Scientist: The target is an aldo/keto reductase from Actinomycetota: MSIDQLVLGTMYFSTRVEQGTAHDLMDRFVDAGGRMIDTADAYSFWTSESGRGGQSEECVGEWLTSRPGMRSRVELATKVGAEPDHPFDGEIRRTVGLGRDHVRSAVEASLRRLRTDVVDVYWAHVPDERTPVEEVARTFGEVVAEGSARRVGMSNFPVWQVERARAVAVAAGLQPVDALQLHTSYVSPRPGAAVPGKDNPYGWVGVDTLSYLDAHPGTELWVYSPLVQASYTRRTERPFPEAYDHPGTTARLAVLDAVADESGLDAGQVVLAWMLARGWRPIVGVSTAEQLDSALVAARAELDPEQLERLDAPA

The starting minibinder is: KRSLEEALEAFYDFFERKYGEDNVPRLKKMLKGVKSAEDMLDFAEDIYFDNFNGFEIVVEAYKIMR

In silico complex, binder last:
């Protein structure tokens, strides 16, 4: 079943999503067969009174300690490098970045908040122009060698930097990056068009990303915002951004809607099932049991080969 | 302190400058029924902040609310 590929996102746990609800959602996810929970040390500095992150990690850690044996039933992923280096006051002037001293201090703080000795995946959250990627690769390889993380990944990095990081780690006898976390969906914006909220051009899955993954079959793709602000199922209240207005979107949505009708799924569930069938790991951020259950239905669904072929080649 | 109408106008002007005029009608549709500048900030956090790519939108909404 594809449910073990599904990733539970936790960005607003104990901030916009009350902790009791967050704990119930994690219980529900695990009881349904979910395993991977994704957080970050930065979550959610922009919503907190302190101007500092860590609330999501603390929420997960408290959940783990309140459920005997739960740590062995789940995998944990967290991230470093995106928090401001000062308490958030309405502006970011500088992020903490990915310098060696910071990463090593940050992983220890994350392990304390998560109440665990090791995370399963540790992410470089965003590129840091102040730190050469070779240094990032060495530092993250050391985090694994010292037993603080089992695997390492890169989020929002251009593919050439991912490959350079891999090569440096291999040459040093260190664990190389083997996971990417990027944005894509079933529909795509026009090339070069501005998409509100998607300002980093390296945060997108491209043809070079797909070529890299084909060459490295052990490397995972985790997909954030797979449903584009819930636009597939709420087209009136949450229309796709203007950049998506092109004949390709129209053709893809027509196929998507036809497959949804045939399978008894909604359009968003078809998108998730399609990603899971491709071997990708969509990250779902949910605030209610209904939203989680909808994603779980998609993860249990099985589109037949003819439906997948139509989705892959809509026109 | 700004009225809701002034806050929305400032936010629409920011969107037009940053992303172009063609995105403003969609933003207006999504903000239909918003009742305060604080609700506008909550919207920006809910809709656009995703793996830090939309942080500039959240920062601008915060400045406008203030």

Colleague: All structures and binding effects here are computed predictions, not experimental findings.

Scientist: Verdict on the binder swap p.Tyr48Gln?

Colleague: Neutral, as predicted, so the starting design remains the incumbent. In helix 3, Tyr48 rests against target Pro196, whereas glutamine only grazes target Met11 and Gly197. The ring appears dispensable.

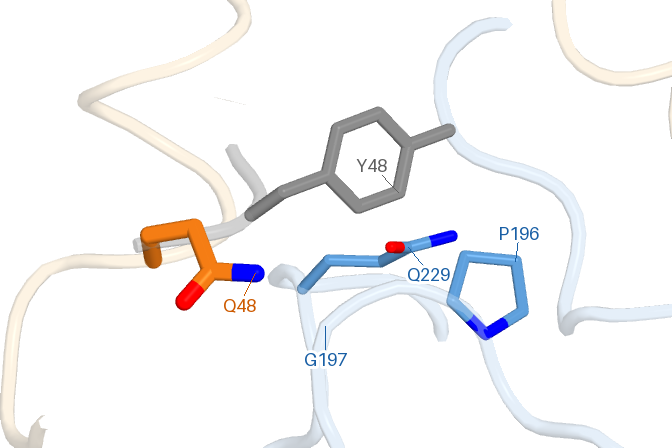
The p.Tyr48Gln swap near target Pro196 and Gly197, with the old side chain gray, the new one orange and target residues blue. Throughout, dashed lines are the polar contacts of just the one model drawn; the text follows the consensus of the predictions, so the two can differ.

Scientist: Rank p.Asn53Asp against the incumbent: which binds more strongly?

Colleague: The variant is predicted to, and it takes over. This loop residue stays against target Lys198 but trades a hydrogen bond to target Tyr224 for bonds to the target backbone at Asp199 and Asn200. Carboxylates accept backbone hydrogen bonds well, which may explain the gain.

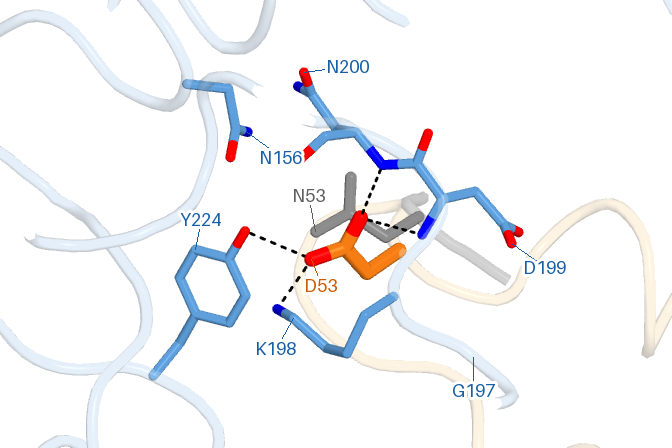
The p.Asn53Asp swap near target Lys198, Asp199, Asn200 and Tyr224.

Scientist: Quick check on p.Glu56Lys: gain, loss, or wash?

Colleague: A predicted wash, so it isn't kept. Glu56, in helix 4, sits near the like charge of target Asp199. Lysine removes that repulsion but hardly reaches the aspartate.

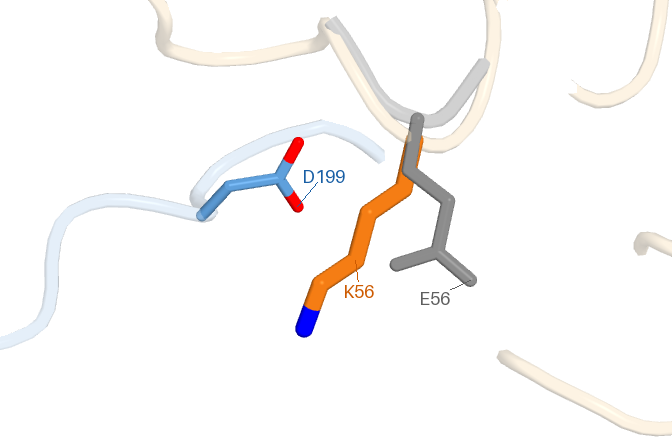
The p.Glu56Lys swap near target Asp199.

Scientist: Is p.Glu45Asp/p.Tyr48Phe worse at binding than the incumbent?

Colleague: Yes, it's predicted to be worse. Both sit in helix 3, where Asp45 keeps the salt bridge to target Arg16, and Phe48 keeps target Pro196 but loses Gly197. This round can't separate their effects.

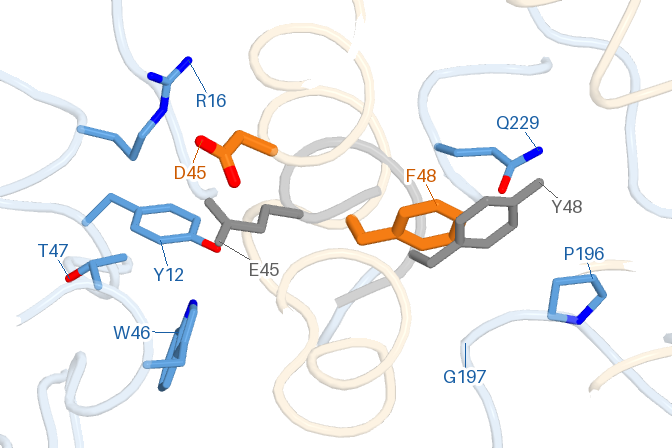
The p.Glu45Asp/p.Tyr48Phe swaps near target Arg16, Pro196 and Gly197.

Scientist: Verdict on p.Glu45Asp alone?

Colleague: Strongly detrimental in the prediction. The shorter acid still pairs with target Arg16 and also contacts Tyr12, while binder Arg66 loses a hydrogen bond to the backbone of target Asp89. The contacts don't explain why it fares worse than the double swap.

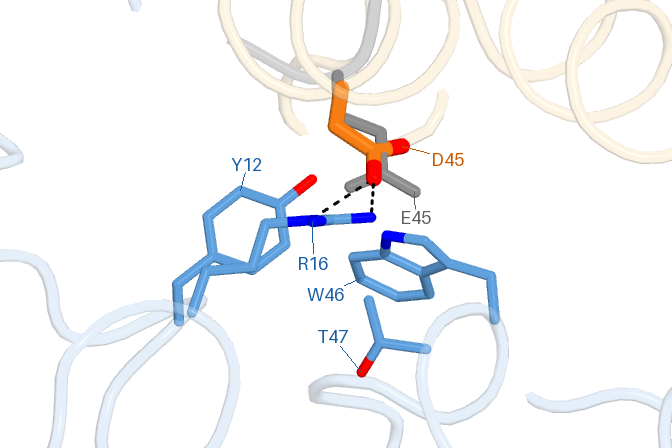
The p.Glu45Asp swap near target Tyr12 and Arg16.

Scientist: How does p.Phe49Ile/p.Asp53Ala rank against the incumbent?

Colleague: The variant is modelled as stronger, and both loop swaps carry forward. Isoleucine nestles against target Met11 and Trp46, as phenylalanine does, while alanine gives up the hydrogen bonds to the target backbone. Binder Phe52 gains contact with target Val126, and binder Val59 with target Gly90 and Glu91, so perhaps the smaller side chains let their neighbours settle.

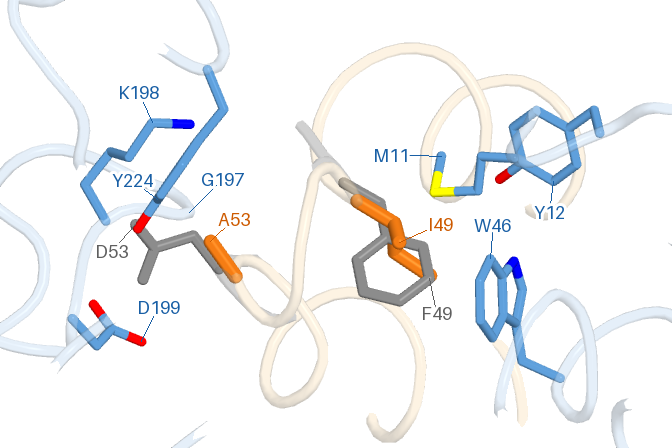
The p.Phe49Ile/p.Asp53Ala swaps near target Met11, Trp46 and Lys198.

Scientist: And the reversal p.Ala53Asp: gain, loss, or wash?

Colleague: A computed wash, so alanine stays. Aspartate regains its bonds to the target backbone at Asp199 and Asn200, possibly offset by Asp199's like charge. Since either residue serves alongside Ile49, the previous round's gain probably comes from the isoleucine.

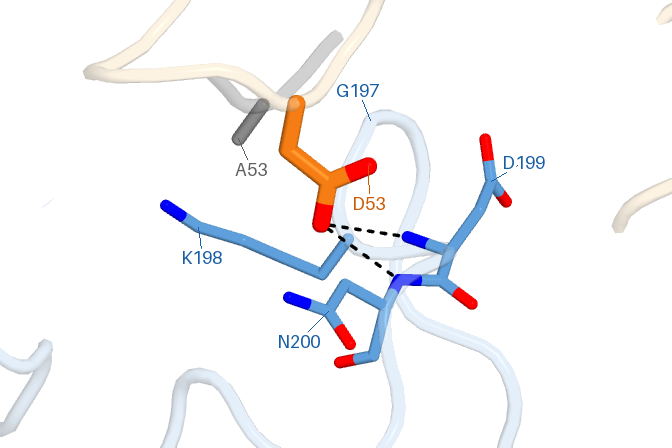
The p.Ala53Asp swap near target Lys198, Asp199 and Asn200.

Scientist: Is p.Tyr48Phe by itself worse than the incumbent?

Colleague: Yes, predicted binding is weaker. Both rings lie against target Pro196, so the contacts offer no explanation. With glutamine tolerated in the starting design, a polar tip may matter more than a ring.

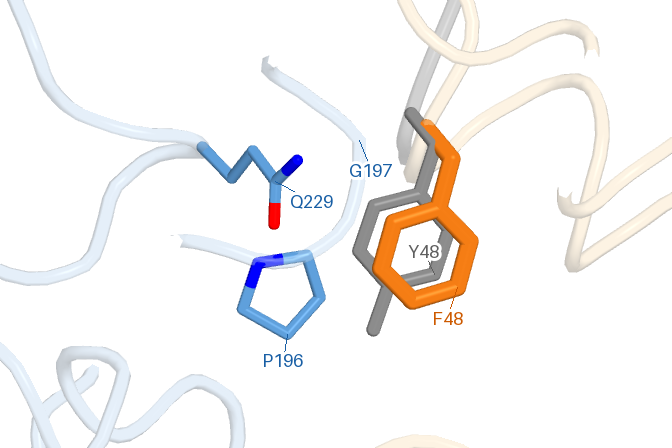
The p.Tyr48Phe swap near target Pro196, Gly197 and Gln229.

Scientist: Verdict on p.Glu45Asp in this incumbent?

Colleague: Again predicted to be highly detrimental. On the target, glutamate pairs with Arg16, leans on Trp46 and hydrogen-bonds to Thr47, with a backbone hydrogen bond to Tyr12. Aspartate holds Arg16 and Tyr12 but loses Trp46 and Thr47, suggesting that charge alone isn't enough.

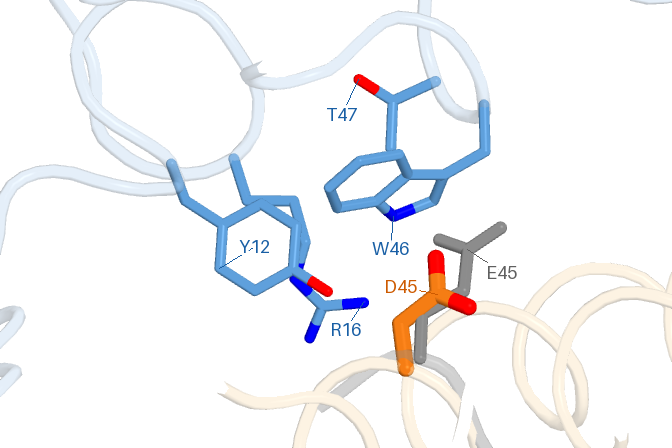
The p.Glu45Asp swap near target Arg16, Trp46 and Thr47.

Scientist: Which binds more strongly, p.Asn23Asp/p.Asp46Glu or the incumbent?

Colleague: The incumbent, by a wide predicted margin. In helix 3, Glu46 turns a glancing contact with target Arg238 into a salt bridge. In helix 2, Asp23 keeps asparagine's hydrogen bond to the backbone of target Glu242 but brings negative charge beside that acid. Binder Arg26 also loses its salt bridge to target Asp245. Either swap could be responsible.

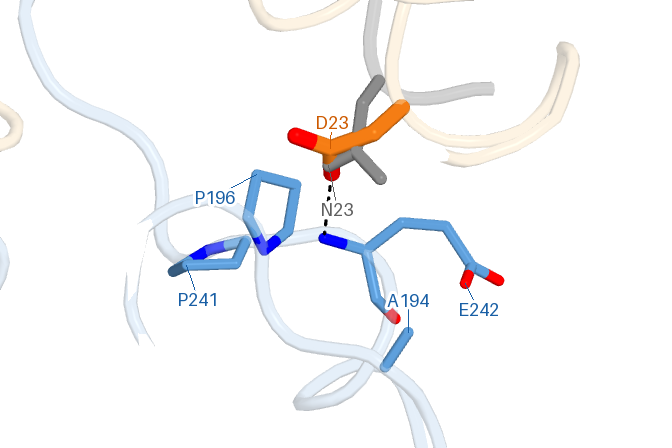
The p.Asn23Asp swap near target Pro196 and Glu242.

Scientist: Quick check on p.Asn23Asp/p.Glu56Lys: gain, loss, or wash?

Colleague: A large predicted loss. Lys56 only brushes target Asp199, while Asp23 again meets target Glu242 and binder Arg26 loses the same salt bridge. Given the lysine's earlier neutrality, suspicion falls on Asp23's charge, though that swap isn't isolated.

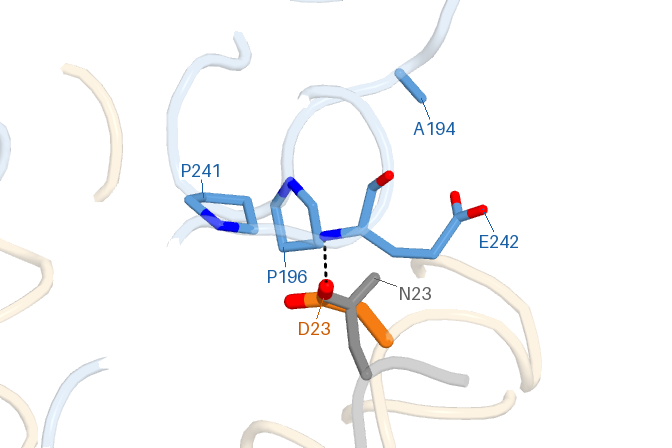
The p.Asn23Asp swap near target Pro196, Pro241 and Glu242.

Scientist: Is p.Phe15Arg/p.Glu45Leu worse than the incumbent?

Colleague: Yes, far worse by prediction, and the binder's placement is too uncertain to read contacts from. Arginine replaces a helix 1 ring that sits on target Pro196, and leucine cannot form glutamate's salt bridge to target Arg16. Either might hurt.

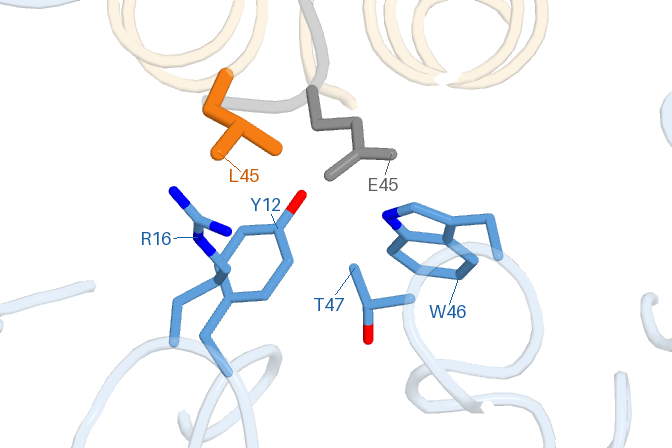
The p.Glu45Leu swap with target Arg16, Trp46 and Thr47.

Scientist: Verdict on p.Asp46Met/p.Asp50Trp?

Colleague: Severely detrimental, as modelled. In the binder's loop, Asp50 lies against target Tyr224 and hydrogen-bonds to Ser225. Tryptophan instead meets target Val228, Pro241 and Tyr244, while Met46 settles on target Gln229. The binder shifts, and its Asn51 loses a hydrogen bond to target Ser155. Bulk in a polar site is a plausible cause, but the swaps aren't separated.

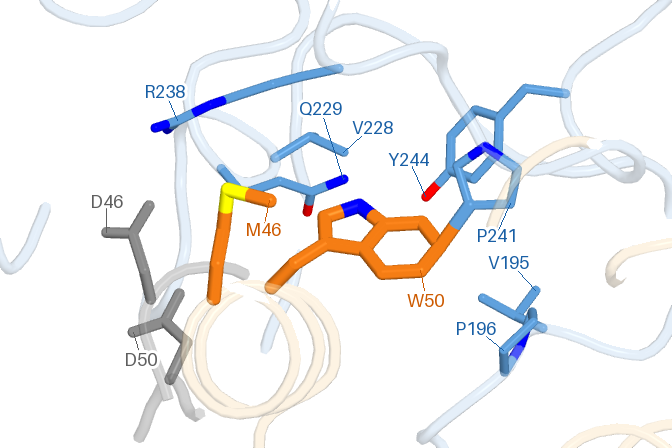
The p.Asp46Met/p.Asp50Trp swaps near target Val228, Gln229, Pro241 and Tyr244, with the old binder laid onto the new pose.

Scientist: Rank p.Glu45Tyr/p.Gly54His against the incumbent.

Colleague: The incumbent is expected to bind more strongly. Tyr45 contacts target Arg16, Trp46 and Thr47 but lacks the salt bridge. In the loop, His54 loses glycine's backbone-to-backbone hydrogen bond with target Gly197. Both losses may contribute.

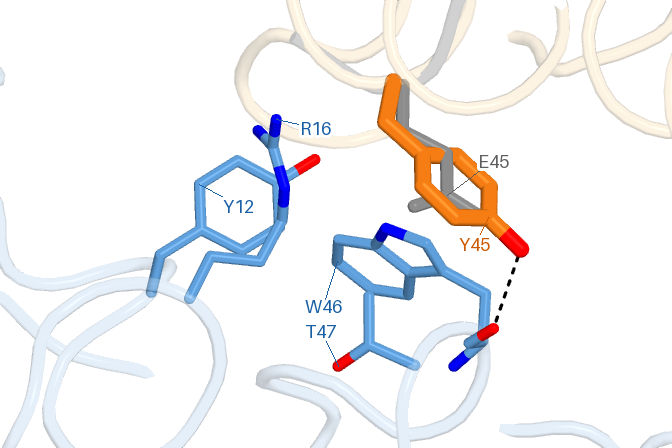
The p.Glu45Tyr swap near target Arg16, Trp46 and Thr47.

Scientist: Which design is best overall?

Colleague: The one carrying p.Phe49Ile/p.Asn53Ala, predicted to bind far better than the start: KRSLEEALEAFYDFFERKYGEDNVPRLKKMLKGVKSAEDMLDFAEDIYIDNFAGFEIVVEAYKIMR

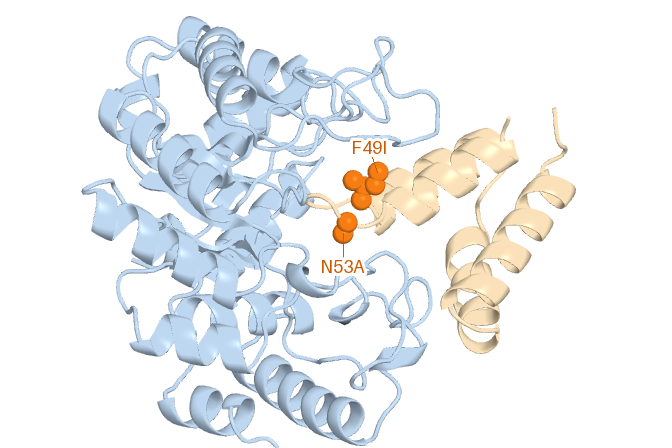
The final complex, with the target pale blue, the binder pale orange and the p.Phe49Ile/p.Asn53Ala side chains as orange spheres.

Scientist: What does this target want from a binder?

Colleague: The predictions favor glutamate at binder position 45, reaching target Arg16, Trp46 and Thr47, and isoleucine over phenylalanine at 49, against target Met11 and Trp46. Binder position 48 seems to prefer a polar tip, while 53 accepts alanine or aspartate and 56 either glutamate or lysine.

On the weaker evidence of paired swaps, they favor keeping the binder's aromatic Phe15, neutral Asn23, small acidic Asp50 and Gly54. Binder Arg26 and Asn51 add polar contacts and Phe52 and Phe55 hydrophobic ones, though no swap tests them. The predictions argue most clearly against aspartate at 45 and phenylalanine at 48, and more tentatively against an acid at 23 or bulk at 50 and 54.